Scientist: How does a small helical protein grip a surface where oily and aromatic side chains sit among charges of both signs? The target is a RelE/ParE family toxin from a Clostridia type II toxin-antitoxin system.

Target: MRRKIRFRRTHTYNEELLNIREFNRELAEQIEEKREYFERCLTNPPYLPSPGLNMETLEGKITRPDWLRGYPKLYSFRVNKYARVIFWWAEDGTCEYLFPFAKHYRRS

Starting binder: MSESEFRRFARRFLFGVRYVLAMVLFMGDDENAKKITESDIEFLDDIERKLVKGVSPEQLKEFYKQIKERSPSAFKLLIDSIGDDPKLLKFLEQ

A model of the two together, with the target as the first chain:
């Protein structure tokens, strides 16, 4: 039985995804594939992120940077060892994706 | 340099600074992220705030230099994010 959940990609999420795609198309595709998998996990039994998503909450930090300060609780899920997606739950129950972040292999 | 090209550079650099801060918050086991202090976080947050408000080309190059001098670990993470943009790197290293 599929559970109904609203998901939304923010403007900032879409901007950074385009930046990633410009320089690493495969990584941008992996991010979106994992996001879609995350949505399937939440909307289908058992309605939980799989362990491989390594979903984490921001805990115990005293200081947040300004662009993340307006969110009561932040979460992330793992795309691969170099990339995560930051999201939160809006008051209306919407899952909003705020920022994908990824390490680029070739330039470090 | 055209105004549109600089606007792209500034936006790319802003996302690079946000990447460093996100690594500290969410990837604390990373060998570079774990070396970034609370003082470094405040410094980077101040840079992020200024970048959002708007900066000059000279300020952008100064921020790059300050990050490099202040924290090799933060600089490494910044390069992990922006280092595949050769035009931006050429500009920052002038």

Colleague: All structures and binding outcomes here are computed predictions, not measurements. Each step makes swaps in the incumbent, the best binder so far, and is judged against it.

Scientist: Take L25N, F26M and R49K. Binder L25 touches target L58 and P65, F26 sits among target L58, L74, S76, I86 and F101, and R49 pairs with target D66. Does the binder become less sticky?

Colleague: Yes, far less in the prediction, with no reliable pose. Disturbing two hydrophobic contacts may be the cause, but no swap is isolated.

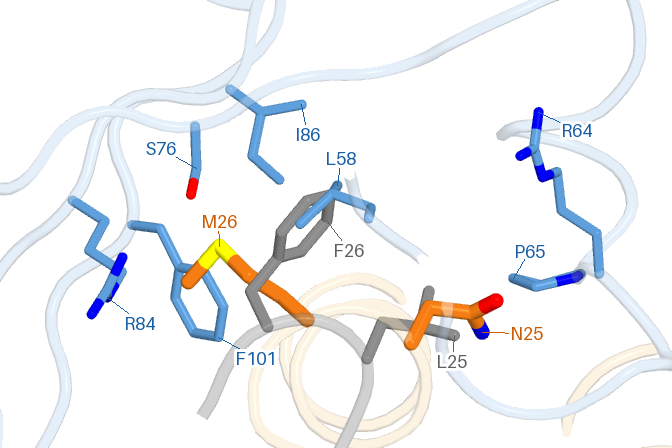
F26M and L25N near target L58, P65, I86 and F101, with old side chains gray, new ones orange and target residues blue. The close-ups each come from a single predicted structure, whose polar contacts are dashed; some don't hold up in repeat predictions, and the text doesn't count them.

Scientist: A22 rests on target F101. After A22D, how well does it bind?

Colleague: Probably about as well, so the incumbent stays. Aspartate still touches F101, and the modelled pose shifts, perhaps accommodating the charge.

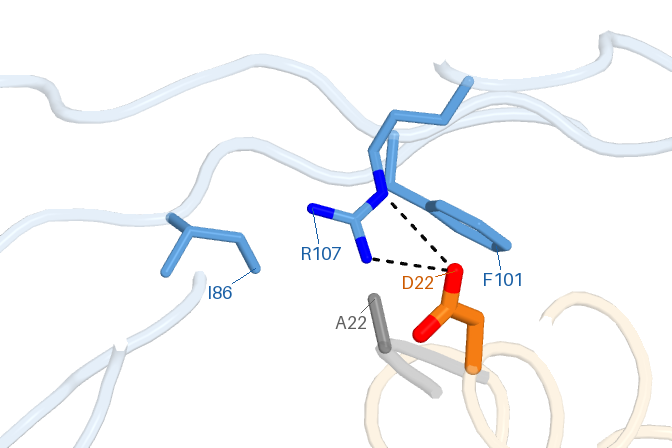
A22D beside target I86 and F101.

Scientist: R18 lies against target W67 and F99. Does R18Q improve recognition?

Colleague: No, predicted recognition worsens sharply, and the placement becomes uncertain. Arginine's long, flat-tipped cation probably suits those aromatic rings.

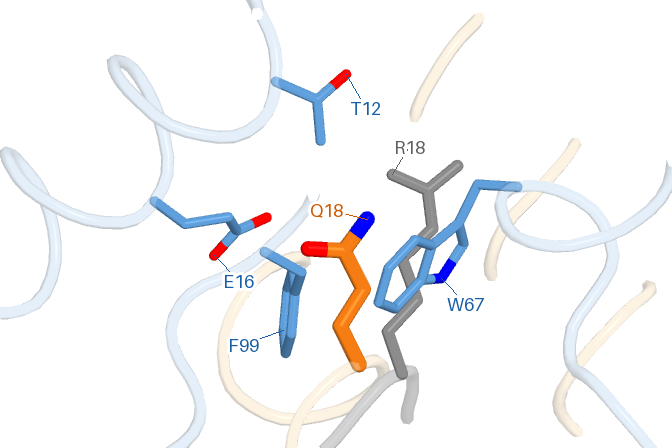
R18Q with target W67 and F99.

Scientist: Consider F26R, R49K and D80Y. F26 and R49 have the partners described, while D80 forms a salt bridge with target K103 and a backbone hydrogen bond with H104. Less sticky?

Colleague: Yes, much less, as modelled, and no convincing complex forms. A charge in the oily patch and a lost acid are both suspects.

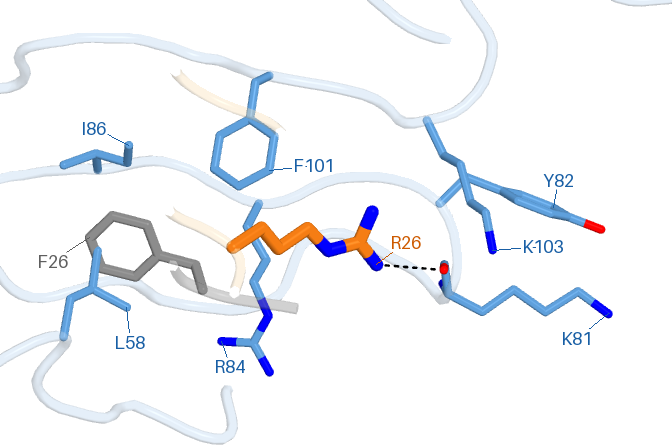
F26R near target L58, R84, I86 and F101.

Scientist: R12 touches target N19, and R49 pairs with target D66. How is binding after R12M and R49M?

Colleague: Probably far weaker, with no dependable pose. Methionine offers neither charge nor strong hydrogen bonds, and either loss could matter.

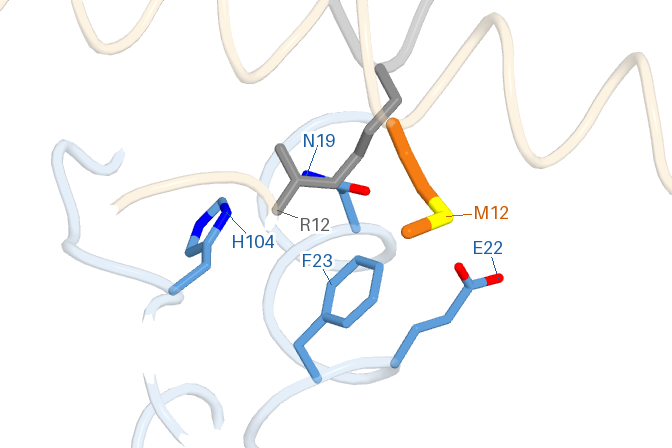
R12M near target N19, E22 and F23.

Scientist: Does F26H alone, in that patch around target L58 and I86, improve recognition?

Colleague: No, it is predicted to be far worse, without a settled placement. A smaller, polar ring apparently cannot replace phenylalanine, consistent with the methionine and arginine variants.

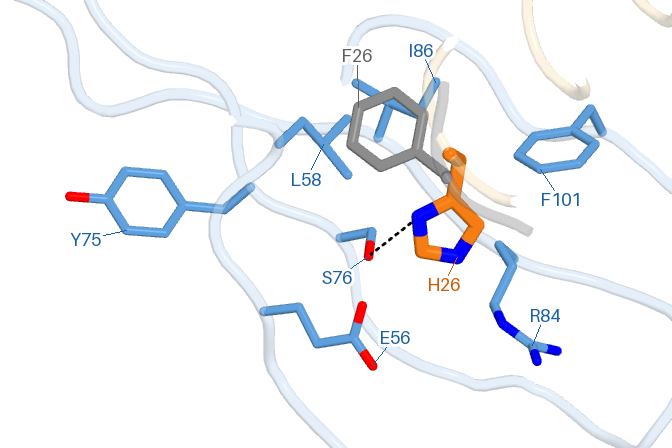
F26H among target L58, S76, I86 and F101.

Scientist: What about I41N with D84Y? I41 has no steady partner, and D84 touches target F23 and hydrogen-bonds to H104. Is the binder less sticky?

Colleague: No, it is predicted to be stickier and becomes the incumbent. Y84 touches both residues and hydrogen-bonds to the H104 backbone, while N41 makes no lasting contact. A ring plausibly suits those aromatic neighbours, though the swaps aren't separated.

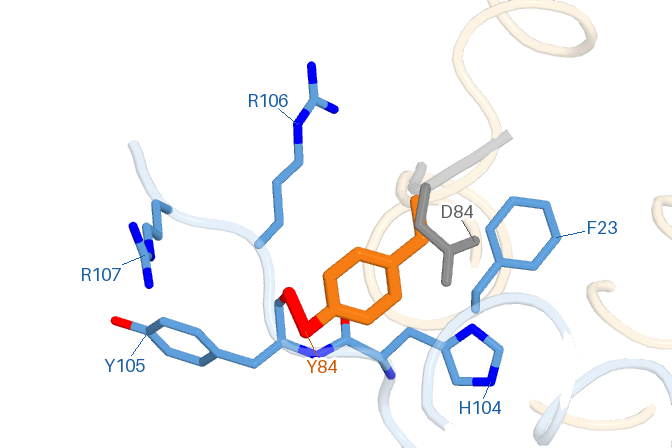
D84Y beside target F23, H104 and Y105.

Scientist: Next are F15M, V24L and D80E. F15 touches target T12, E15, E16 and F99, V24 has no steady partner, and D80 meets target K103 and H104. How well does this bind?

Colleague: Probably far better, and all three carry forward. Their partners are unchanged, although binder K76 no longer sits near the like charge of target K103. The contacts don't clearly explain so large a gain or single out a swap.

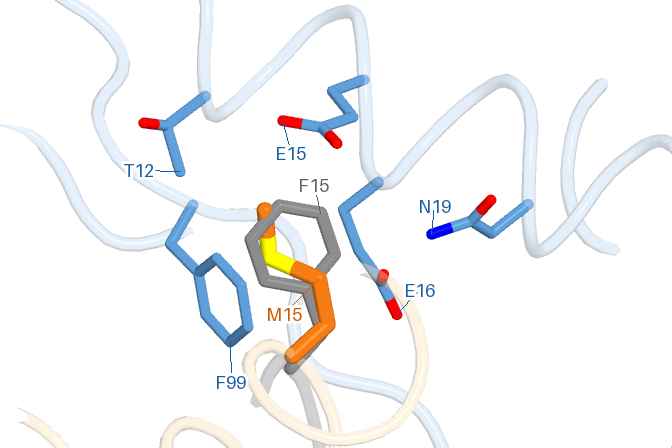
F15M with target T12, E15, E16 and F99.

Scientist: R12 now pairs with target E16 and touches N19. Does R12L improve recognition?

Colleague: No, computed recognition drops steeply, leaving no trustworthy pose. Leucine cannot form a salt bridge, so this acidic, polar stretch seems to want the cation.

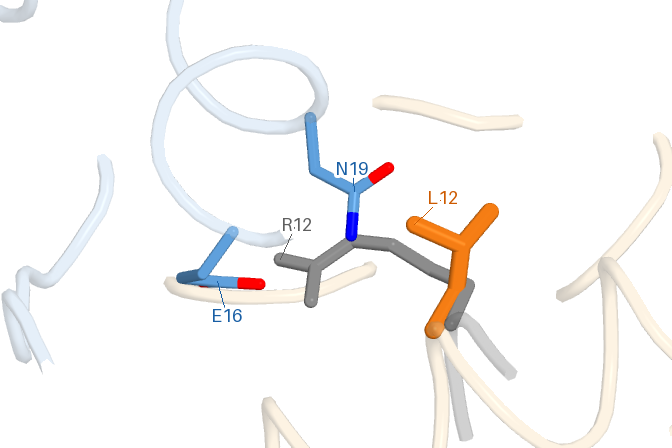
R12L, overlaid on the earlier pose, near target E16 and N19.

Scientist: Y19 lies along target F101, A102 and K103. Does Y19W make the binder less sticky?

Colleague: Yes, far less by prediction, and its position is unresolved. Tryptophan may be too bulky, or tyrosine's hydroxyl may matter.

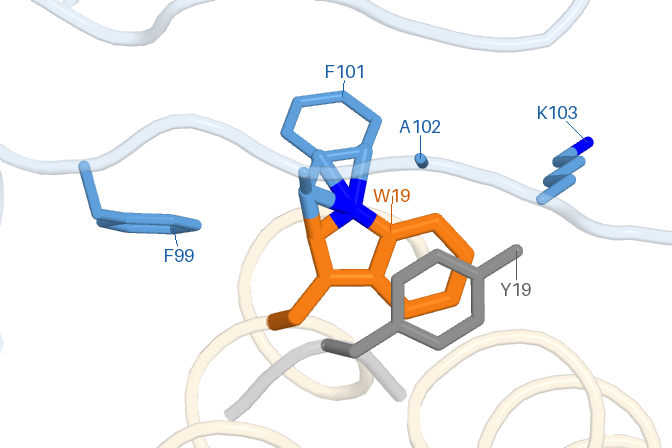
Y19W near target F101, A102 and K103.

Scientist: R49 pairs with target D66, while E80 touches target K103 and bonds to the H104 backbone. How is binding after R49Y and E80L?

Colleague: Probably much weaker, with no credible pose. Both swaps remove a charge opposite a complementary one, so either could be responsible.

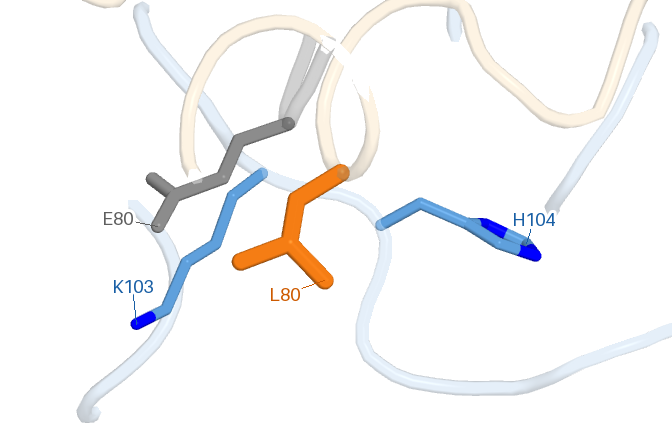
E80L, overlaid on the earlier pose, beside target K103 and H104.

Scientist: Does E80W alone, at those same target residues, improve recognition?

Colleague: No, predicted recognition is far poorer, and the pose is doubtful. Aspartate and glutamate both hold a pose here, while variants with tyrosine, leucine or tryptophan don't, suggesting that target K103 favors an acid.

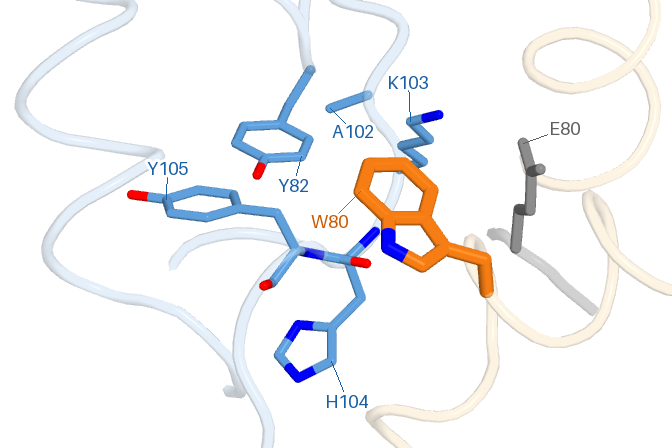
E80W, overlaid on the earlier pose, near target K103, H104 and Y105.

Scientist: Take R12Q with L25F. R12 meets target E16 and N19, and L25 touches target L58, R64 and P65. Less sticky?

Colleague: Yes, much less in the model, with no firm placement. Lost charge or added bulk could each explain it.

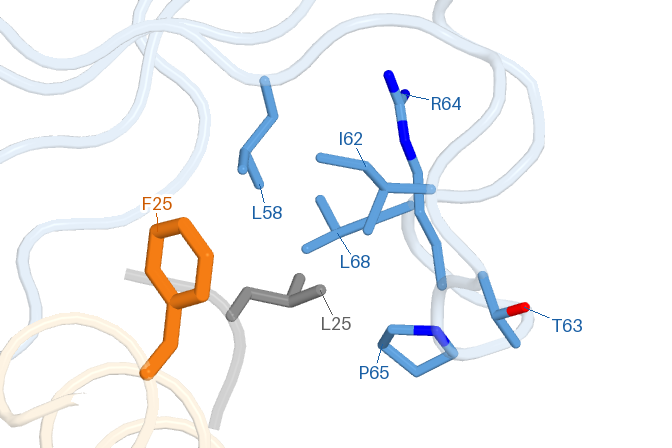
L25F, overlaid on the earlier pose, among target L58, R64 and P65.

Scientist: And with only L25I, against those same three target residues, how well does it bind?

Colleague: Probably far less well, again without a reliable pose. Isoleucine is just as oily but branches nearer the backbone, so shape seems to matter. That also fits the asparagine and phenylalanine variants.

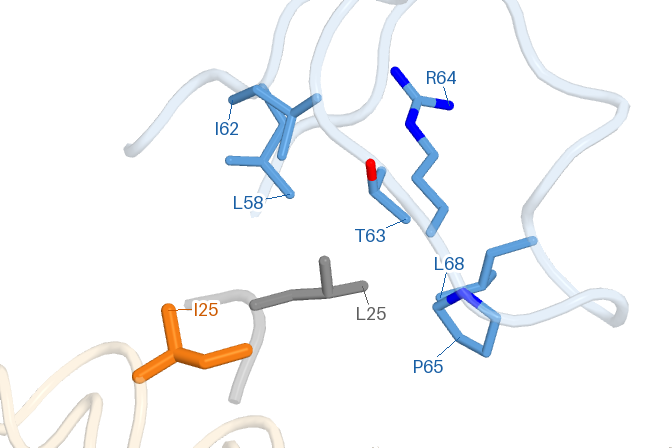
L25I, overlaid on the earlier pose, among target L58, R64 and P65.

Scientist: L21 rests on target P65. Does L21D improve recognition?

Colleague: Yes, predicted recognition improves, making this the incumbent. D21 keeps the P65 contact and hydrogen-bonds to target W67, as binder E48 now does too. Binder D45 loses its contacts with target D66. An acceptor for tryptophan's ring NH plausibly explains the gain.

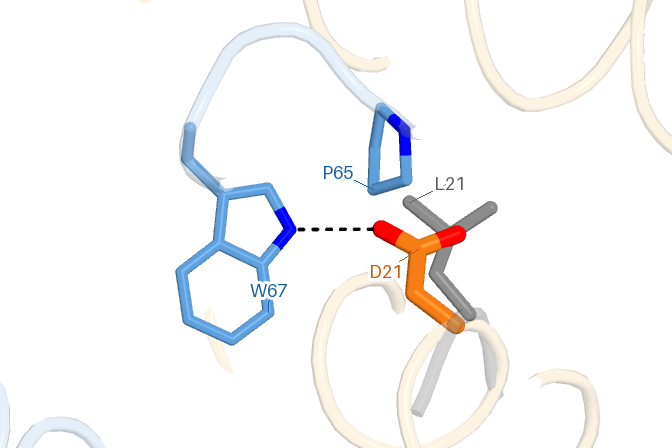
L21D beside target P65 and W67.

Scientist: Consider R12N, D21K and D45N. R12 now meets target N19, E22 and F23, D21 meets P65 and W67, and D45 only grazes P65. Is the binder less sticky?

Colleague: Yes, far less, as computed, and the pose shifts. N12 and N45 have no steady partners, and K21 merely brushes target I62. Losing the salt bridge to E22 and the bond to W67 probably hurts, though the shares are unknown.

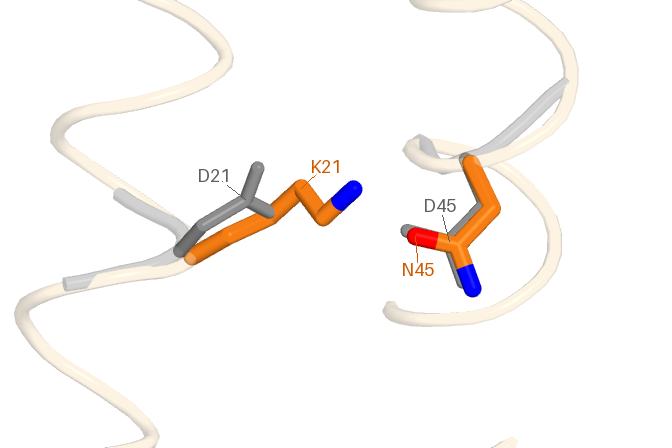
D21K and D45N, with the old binder overlaid on the new pose and no target residue close enough to draw.

Scientist: R18 still lies on target W67 and F99. After R18S, how well does it bind?

Colleague: Probably far worse, with no clear pose. Serine, like glutamine, lacks the reach and charge that those rings seem to favor.

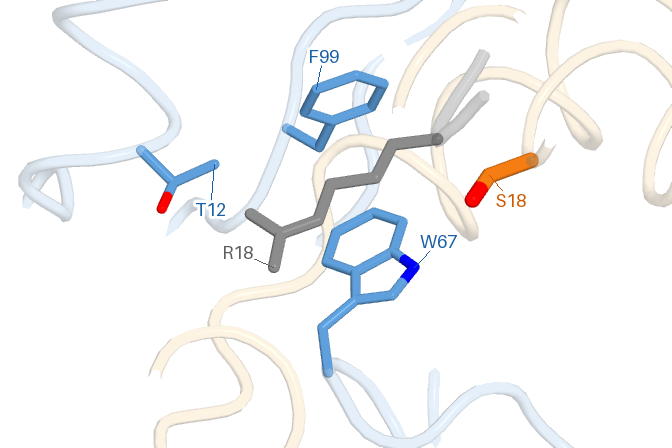
R18S, overlaid on the earlier pose, near target W67 and F99.

Scientist: Do R18K, D21N and M23I improve recognition? R18 touches target W67 and F99, D21 meets P65 and W67, and M23 touches F101.

Colleague: No, predicted recognition worsens greatly, although all three keep their partners. K18 also reaches target T12, and I23 reaches K103. Elsewhere, binder E48 loses its bond to W67, I79 leaves target Y105, and E80 stops packing against K103. Those losses may matter, but no one swap can be blamed.

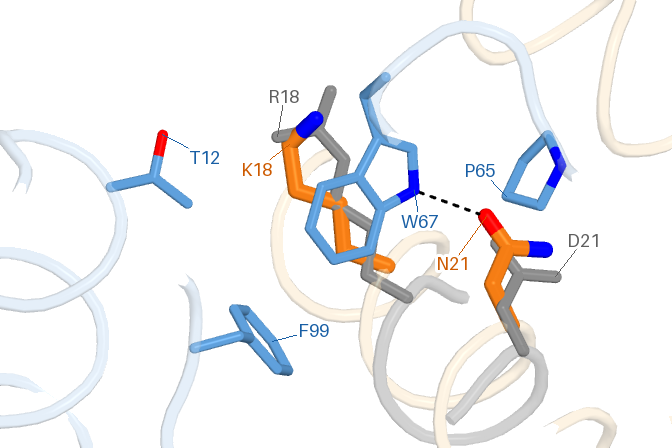
R18K and D21N with target T12, P65, W67 and F99.

Scientist: Which design comes out best?

Colleague: The one carrying F15M, L21D, V24L, I41N, D80E and D84Y. It is predicted to bind far better than the start, with a confidently modelled interface.

Final binder: MSESEFRRFARRFLMGVRYVDAMLLFMGDDENAKKITESDNEFLDDIERKLVKGVSPEQLKEFYKQIKERSPSAFKLLIESIGYDPKLLKFLEQ

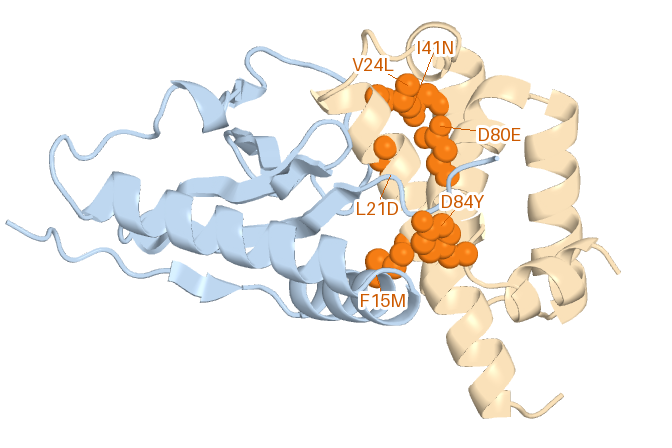
The final complex, with the target pale blue, the binder pale orange and side chains that differ from the start as orange spheres.

Scientist: So what does this target want from a binder?

Colleague: The predictions favor a first helix with closely fitted hydrophobic residues: F26 against target L58 and I86, L25 against L58, and Y19 along F101 to K103. On that helix they also favor arginine at 12 near the target's glutamates, arginine at 18 on W67 and F99, and aspartate at 21 bonding to W67. Farther along, they favor an acid at 80 facing target K103.

M15 and Y84 belong to improved designs but share the credit with other swaps, and R49, paired with target D66, is never changed alone. The predictions argue against removing the charge at 12, 18 or 80, putting a polar residue at 26, enlarging the ring at 19, or changing the branching at 25.